# Side-chain replacements in a minibinder designed against FliJ

Target, the flagellar protein FliJ from Mahella: MKRFSFRLQSVLNYRGQLEKDLEDRLALKNKELLEQRDKVDILKRYNDWACDELESNLQVGCDANTARTYGDYIKRLGMDIKDQQRRLAELQYEADNIRAQLIKAAQDEKILSTLRDKYWQTYVREFYHEEEKVIDSVLSHKYFEEKENA

Starting binder, 88 residues: MKKEDSELVRLILRFLDSDFGDLEDVLEEFAKKWENMTDDELEDILEFIEVMEEIYKESFNKDYSEKLKKLIKSFIKLLKKRKKEKKK

This is the structural model for those sequences.
Amino acid sequence: MKRFSFRLQSVLNYRGQLEKDLEDRLALKNKELLEQRDKVDILKRYNDWACDELESNLQVGCDANTARTYGDYIKRLGMDIKDQQRRLAELQYEADNIRAQLIKAAQDEKILSTLRDKYWQTYVREFYHEEEKVIDSVLSHKYFEEKENA
Amino acid sequence: MKKEDSELVRLILRFLDSDFGDLEDVLEEFAKKWENMTDDELEDILEFIEVMEEIYKESFNKDYSEKLKKLIKSFIKLLKKRKKEKKK
Repeated sequence: MKRFSFRLQSVLNYRGQLEKDLEDRLALKNKELLEQRDKVDILKRYNDWACDELESNLQVGCDANTARTYGDYIKRLGMDIKDQQRRLAELQYEADNIRAQLIKAAQDEKILSTLRDKYWQTYVREFYHEEEKVIDSVLSHKYFEEKENA
Repeated sequence: MKKEDSELVRLILRFLDSDFGDLEDVLEEFAKKWENMTDDELEDILEFIEVMEEIYKESFNKDYSEKLKKLIKSFIKLLKKRKKEKKK
């Protein structure tokens, strides 16, 4: 009896490896997302602090240079926040794309592995059926020999 | 992988990737090749399509699953007709 062979084994192996590679890529991208989210949060905290300090100084009375310094800093923080939010959106888009590819790779692997499992079950059934034929052939030959010699 | 199996494998890969709108192109390629394929190869393709339908039935893409169901029915009729013609 022939050994079991799955015609699409190389494709199944490749799709499994692709799935693993995409899992790793997604994990790295999710880490980048967390780091970028933390950056935005930190900048927002500095912005809140700077706004509170400006308000406090204005209530007490401050010179124009102090007010301008806080105003310029707040303006720069706002620009930085907007830039980092844009980068966060880019990272999210990339993560969504990787996630879509991962779902497809997982579906392909499931389809191919399910097909292989069905072929394996057929092979196992045929293997045991062939074993039964060999046993029956041997028993029939021995019975025929005994009948002729009798 | 045998050379004879490379055309079967290529077609199966085309079906595998067809869930995003390429099904008509894959069916056109199949229509050109099916008469030159053995009954065993065609049964392999049918089994593959049946497995695809099983997987996509549970997915978000129900339209594709319904297309696969219709294809399976047509394919079964085609195989029955072809086997009758070979027994003549």

All structures and outcomes described here were computed, and none was measured.

The site comprised two stretches of the target, Arg7 to Arg15 and the helical run from Lys104 to Tyr119. Both offered hydrophobic side chains (Leu8, Val11, Ile111, Leu112, Leu115) among mostly basic neighbours. Binder helix 1 lay along the first stretch and reached across to the second, which binder helix 3 followed. Each candidate was made from the incumbent, the best design up to that point, and compared with it. Replacements always refer to the binder.

## The surface around target Ile111

Leu16Ile + Asp44Asn + Met52Lys ranked far worse than the starting design, and no reliable bound arrangement was predicted. Binder Leu16 and Met52 had both rested on target Ile111, while Asp44 hydrogen-bonded to target Tyr119. Placing a charged lysine against a hydrophobic surface may have been costly, but the three effects could not be separated.

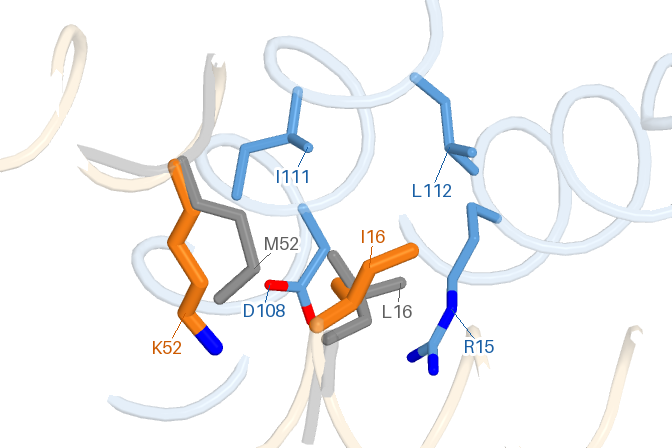
Leu16Ile and Met52Lys near target Arg15, Asp108, Ile111 and Leu112, with old side chains in gray, new ones in orange and target residues in blue. Only one of the repeated predictions is pictured each time, with dashes for its possible hydrogen bonds; the text counts only contacts that most of the models share.

Ile12Met + Phe20Tyr + Glu54Pro left the ranking about where it was. Binder Met12 still lay against target Leu8 and Tyr20 against target Lys104, so the larger side chains filled the same roles. Glu54 had only grazed target Lys118, leaving little contact for proline to lose. The starting design remained the incumbent.

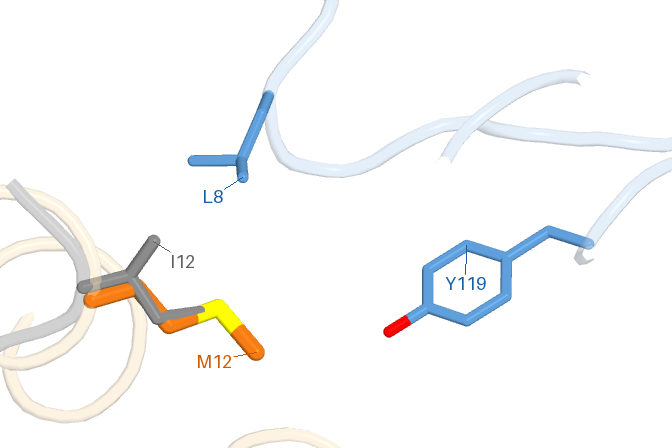
Ile12Met with target Leu8 and Tyr119.

Met52Leu underperformed in silico and was dropped. Leucine kept the contact with target Ile111, but binder Asp19 lost its salt bridge to target Lys104, and Phe20 lost its packing there. The branched side chain may have shifted how the binder sat in this background.

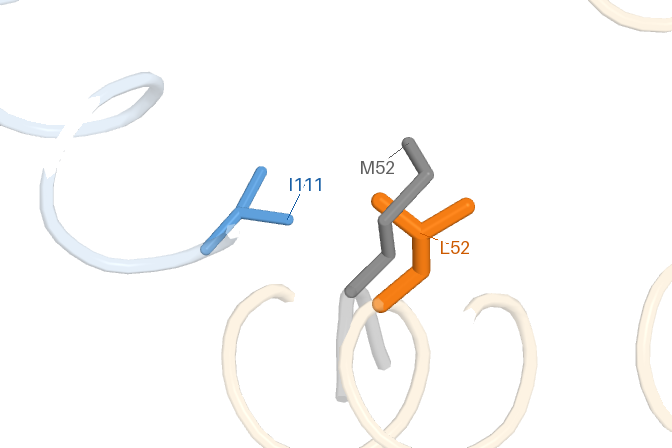
Met52Leu beside target Ile111.

Lys3Asp + Glu4Leu + Val51Thr ranked better and became the incumbent. Positions 3 and 4 had no persistent target contact before or after. Binder Thr51 preserved valine's packing on target Ile111 and Thr114 and added a hydrogen bond to target Lys118. Threonine resembles valine in shape but carries a hydroxyl, which plausibly suited this border between hydrophobic and charged surface, although it was never tested alone.

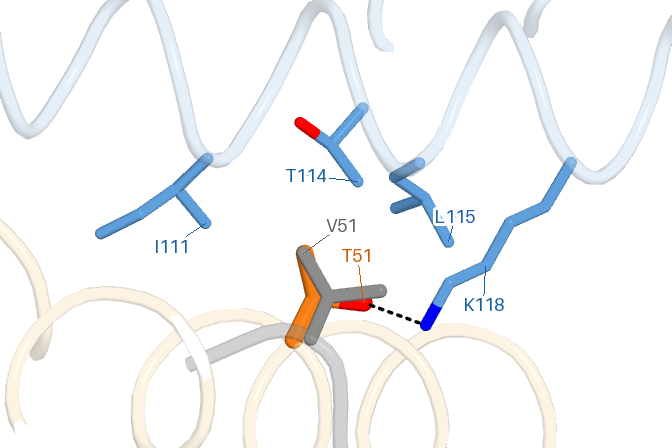
Val51Thr among target Ile111, Thr114, Leu115 and Lys118.

## The Arg15 and Tyr119 flanks

Asp17Tyr ranked worse and was not kept. Binder Asp17 had formed a salt bridge with target Arg15, whereas tyrosine hydrogen-bonded to target Tyr14. The neutral bond apparently did not make up for the lost charge pair.

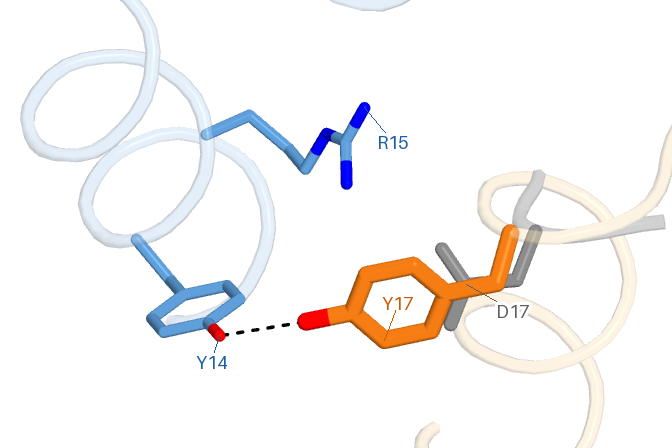
Asp17Tyr with target Tyr14 and Arg15.

With Glu47Ile, the ranking was essentially unchanged and the incumbent stayed. Binder Glu47 had leaned on target Tyr119, while isoleucine only brushed target Leu115, Lys118 and Tyr119. A hydrophobic side chain seemed to find little to bury at this edge.

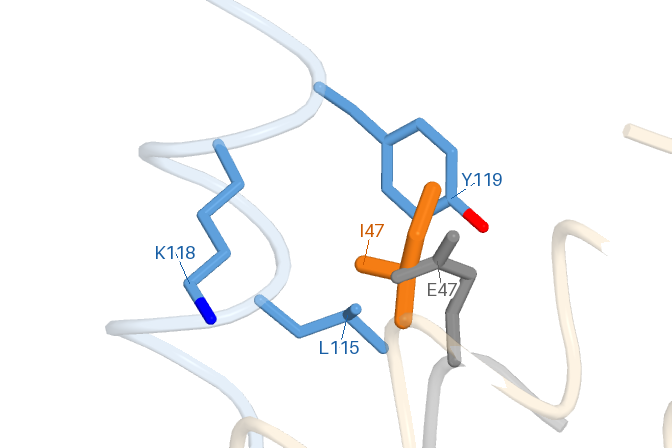
Glu47Ile near target Leu115, Lys118 and Tyr119.

Phe48Met underperformed by a wide margin, and the complex could no longer be modelled with confidence. Binder Phe48 had sat against target Ile111 and Leu112. Because this replacement came alone, it suggested that hydrophobicity was insufficient here and that the patch needed the broad, rigid face of an aromatic ring.

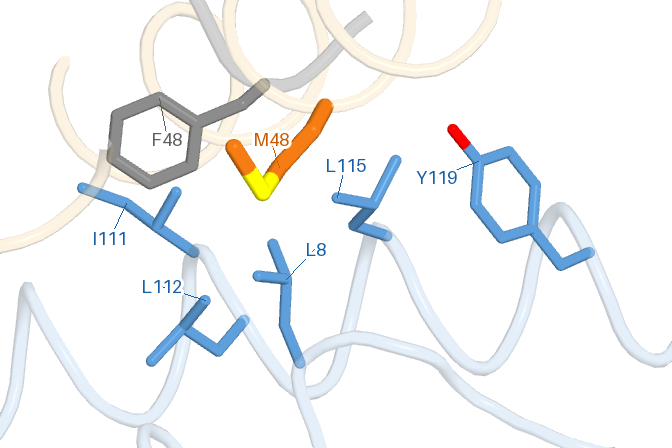
Phe48Met laid onto the earlier design's pose, with target Leu8, Ile111, Leu112, Leu115 and Tyr119.

Ile45Leu ranked level with the incumbent and was not adopted. Neither side chain made lasting contact with the target. Nearby binder Glu47 gained a salt bridge to target Lys118, while helix 1 lost some packing on target Leu8 and Val11, with no net benefit.

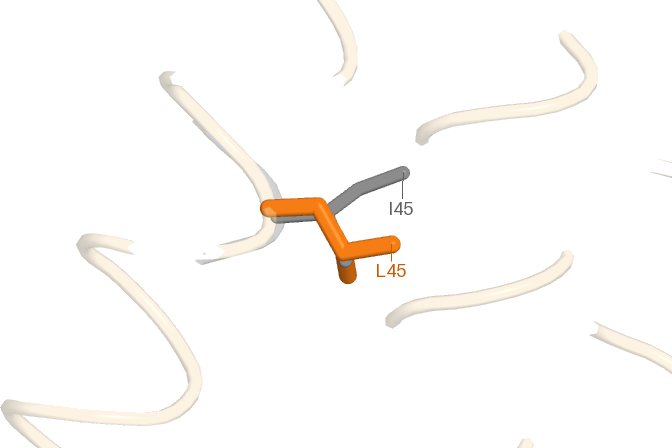
Ile45Leu, with no target residue close enough to be drawn.

Leu16Phe + Phe48Tyr + Tyr56Gln ranked far worse and yielded no dependable model of the complex. Binder Leu16 had lain against target Arg15 and Asp108, Phe48 against target Ile111 and Leu112, and Tyr56 against target Gln107, with a hydrogen bond to target Lys104. Burying a hydroxyl at position 48 or removing the ring at 56 could each have been responsible, but neither was isolated.

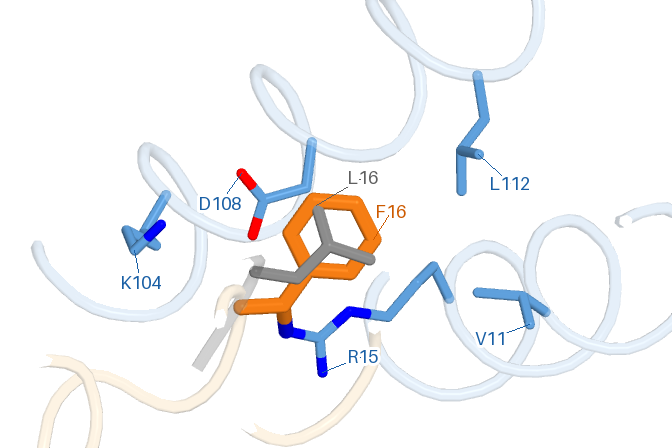
Leu16Phe with target Val11, Arg15, Lys104, Asp108 and Leu112.

## The target helix from Gln107 to Tyr119

Ile55Tyr outperformed the incumbent in silico and replaced it. Binder Tyr55 touched the same target residues as isoleucine had: Gln107, Lys110 and Ile111. The contacts alone therefore did not explain the gain. The ring may have covered these side chains more fully, with its hydroxyl suiting the partly polar surroundings.

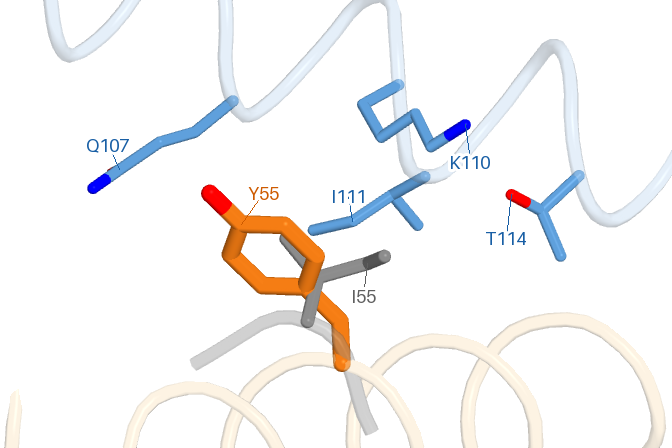
Ile55Tyr against target Gln107, Lys110, Ile111 and Thr114.

For Leu8Phe + Asp44Glu + Glu50Leu, the ranking was far worse, and the binder's placement became uncertain. Binder Leu8 had packed against target Arg7 and Leu8, and binder Asp44 had joined a salt bridge with target Arg7 to a hydrogen bond with target Tyr119. Glu50 had been clear of the target. Extra bulk at 8 or extra length at 44 might have disturbed a close fit, though the cause remained unresolved.

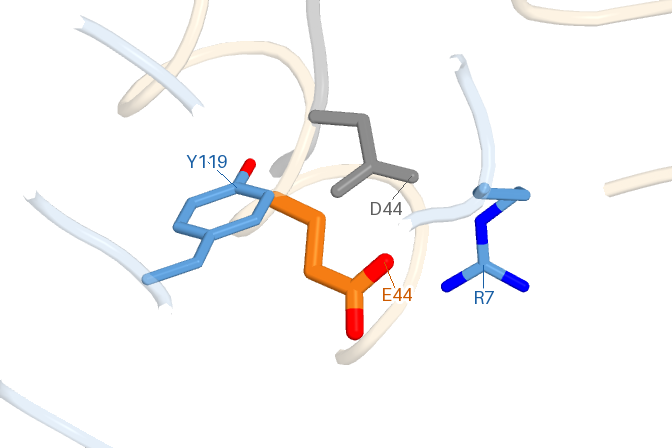
Asp44Glu laid onto the earlier design's pose, with target Arg7 and Tyr119.

Glu47Arg made no appreciable difference to the ranking and was set aside. Arginine rested on target Tyr119 just as glutamate had. Together with the isoleucine result, this tolerance of a reversed charge suggested that binder position 47 was permissive.

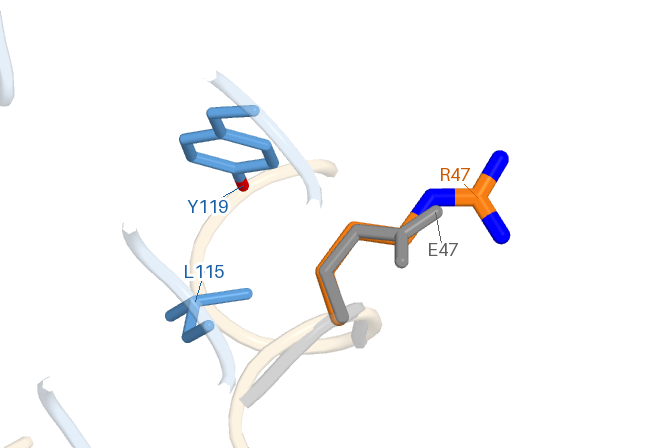
Glu47Arg beside target Leu115 and Tyr119.

## The target's N-terminal stretch

Leu4Trp + Leu13Pro + Leu16Phe ranked about the same as the incumbent, which was retained. Binder Leu4 had by then settled against target Tyr14, a contact that tryptophan lost, and Pro13 only skimmed target Val11 and Arg15. Binder Phe16 kept the backbone hydrogen bond to target Lys104 and the packing on Asp108, while spreading onto target Arg15, Ile111 and Leu112. Gains and losses may have cancelled. Phenylalanine could evidently be accommodated at 16, so it was unlikely to explain the earlier poor result by itself.

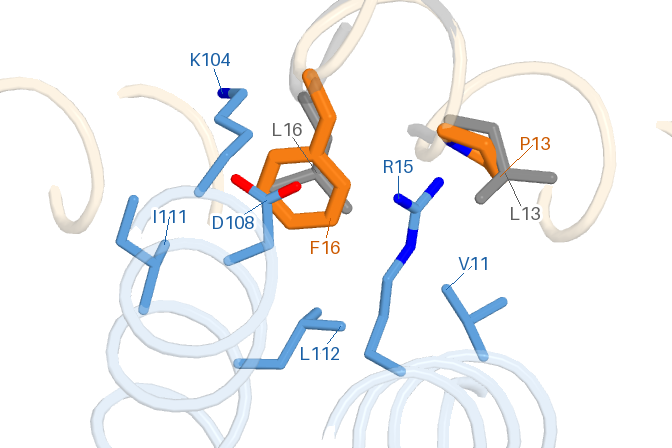
Leu16Phe and Leu13Pro with target Val11, Arg15, Lys104, Asp108, Ile111 and Leu112.

Leu13His ranked better and was carried forward. Leucine had touched only target Val11. Binder His13 kept that contact, added packing on target Tyr14 and formed hydrogen bonds with target Arg15, including through the backbone. A flat ring with polar nitrogens probably matched this mixed surface better than a purely aliphatic side chain.

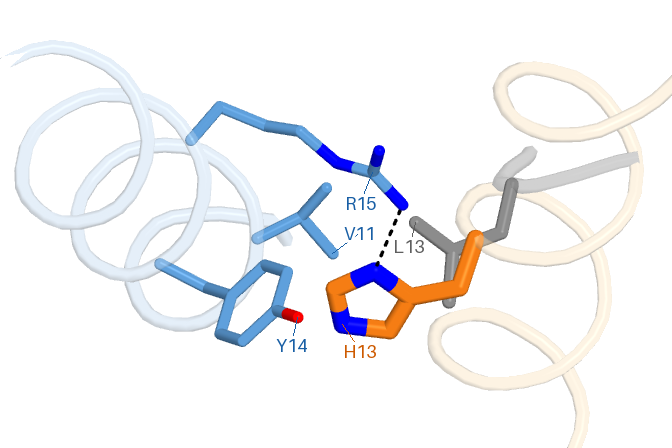
Leu13His among target Val11, Tyr14 and Arg15.

Asp39Glu + Glu41Asp + Glu50Lys neither outperformed nor underperformed in silico, and was not kept. Positions 39 and 50 stayed away from the target. Binder Asp41 formed a salt bridge with target Arg7, which glutamate had hardly reached, but binder Leu8 lost its packing on that arginine. One interaction may simply have been traded for another.

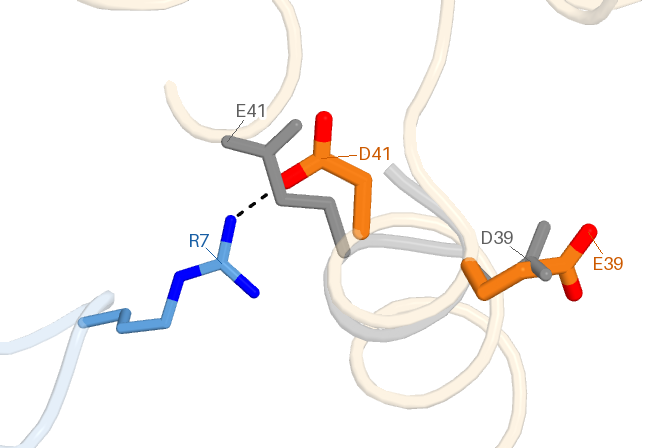
Glu41Asp and Asp39Glu with target Arg7.

Ile12Val also ranked on a par with the incumbent, which stayed in place. The smaller side chain still met target Leu8 and additionally touched target Val11. As with methionine earlier, binder position 12 appeared to accept hydrophobic residues of differing size.

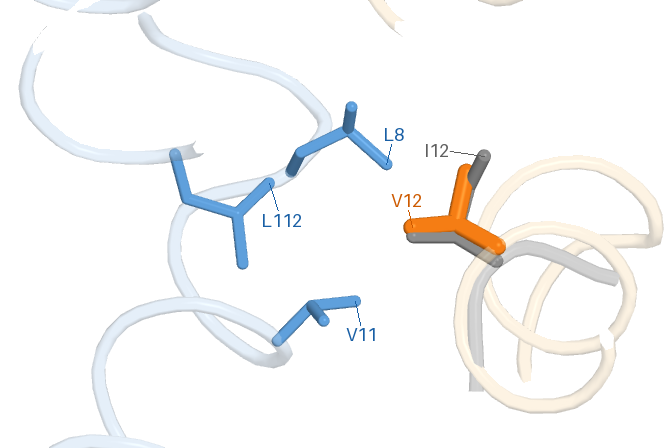
Ile12Val near target Leu8, Val11 and Leu112.

Val9His + His13Asn + Tyr56Lys underperformed and was discarded. Binder His9 retained the contact with target Val11 and added hydrogen bonds to target Ser10 and the Arg7 backbone. Asn13 still hydrogen-bonded to target Arg15 but gave up the packing on target Val11 and Tyr14. Lys56 lost tyrosine's hydrogen bond to target Gln107 and brought a positive charge near target Lys104. The lost packing and the repulsion, separately or together, may have outweighed the new bonds.

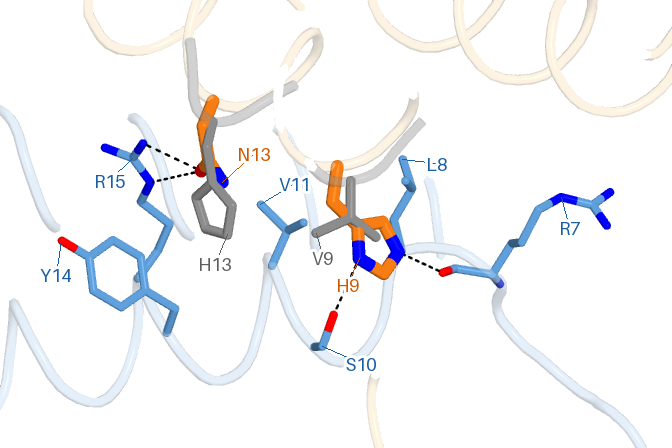
Val9His and His13Asn with target Arg7, Leu8, Ser10, Val11, Tyr14 and Arg15.

## The helix 3 face opposite target Ile111 and Leu112

Glu41Asp + Met52Leu + Asn61Met produced no clear change in rank and was not adopted. Binder Asp41 again paired with target Arg7 as binder Leu8 lost contact with it. Leu52 stayed on target Ile111, and position 61 remained off the interface. The earlier penalty for Met52Leu was thus either dependent on the background or offset here.

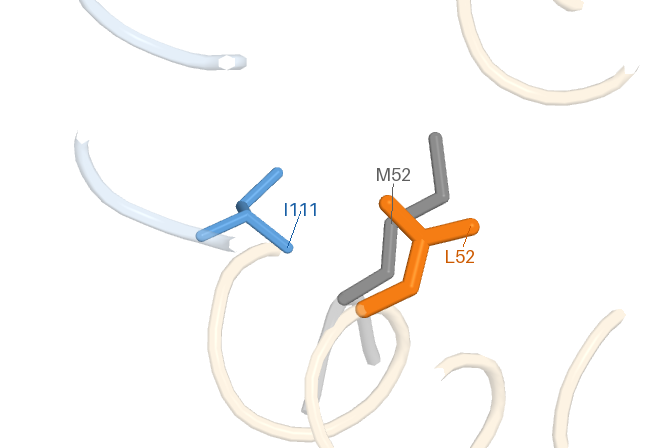
Met52Leu next to target Ile111.

Glu43Asp + Phe48Trp + Glu54Gln ranked about even and did not displace the incumbent. Position 43 remained at the fringe of target Tyr119. Binder Trp48 kept target Leu112 but exchanged Ile111 for target Leu8, consistent with a preference for a large aromatic side chain. Gln54 lost the salt bridge that Glu54 had by then made with target Lys118, while binder Glu47 took up that pairing, perhaps compensating.

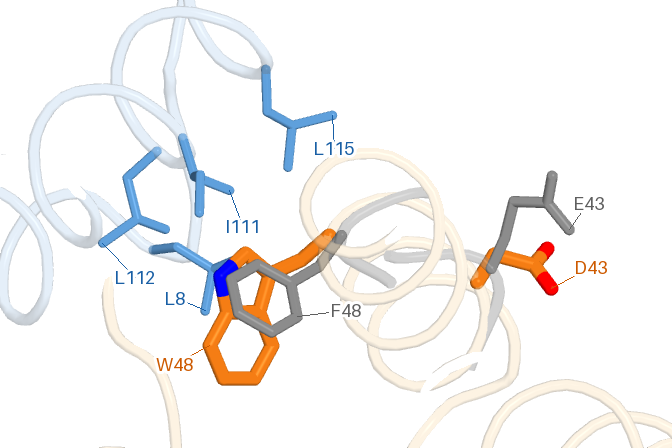
Phe48Trp and Glu43Asp with target Leu8, Ile111, Leu112 and Leu115.

## The final design and the target's preferences

The best design overall carried Lys3Asp + Glu4Leu + Leu13His + Val51Thr + Ile55Tyr. It ranked far better than the start, and its interface was predicted with confidence.

Final sequence: MKDLDSELVRLIHRFLDSDFGDLEDVLEEFAKKWENMTDDELEDILEFIETMEEYYKESFNKDYSEKLKKLIKSFIKLLKKRKKEKKK

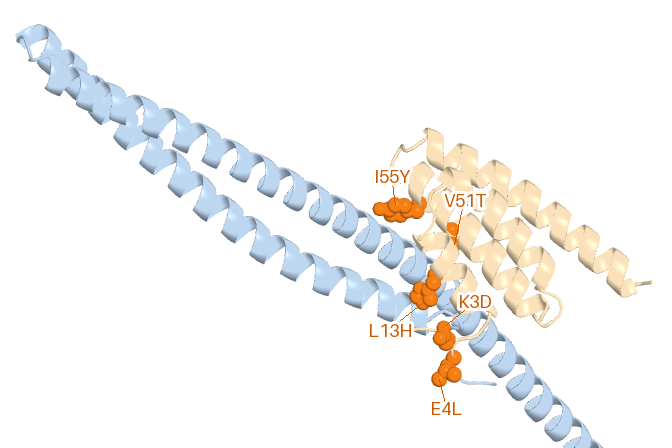
The whole final complex, with the target in pale blue, the binder in pale orange and side chains that differ from the start as orange spheres.

The predictions favored a hydrophobic centre with an aromatic residue at binder position 48, against target Ile111 and Leu112. Phenylalanine served there, and tryptophan was tolerated in combination. Binder Leu8, Val9, Ile12, Leu16 and Met52 supplied the surrounding packing, with some latitude in size at 12 and 16.

At the rim, the predictions favored side chains with both a packing surface and a polar group. His13 against target Val11, Tyr14 and Arg15, and Tyr55 over target Gln107, Lys110 and Ile111, each improved the ranking alone. Thr51 beside target Lys118 did so as part of a group. Acidic binder residues met the target's basic ones, with Asp17 at Arg15, Asp44 at Arg7 and Glu54 at Lys118, while position 47 was forgiving.

The clearest things to avoid were methionine at 48 and tyrosine in place of Asp17, while leucine at 52 brought no benefit. Lysine at 52 or 56, glutamine at 56, tyrosine at 48, isoleucine at 16, phenylalanine at 8 and changes to Asp44 appeared only in combinations that ranked worse, so the predictions argued against them less directly.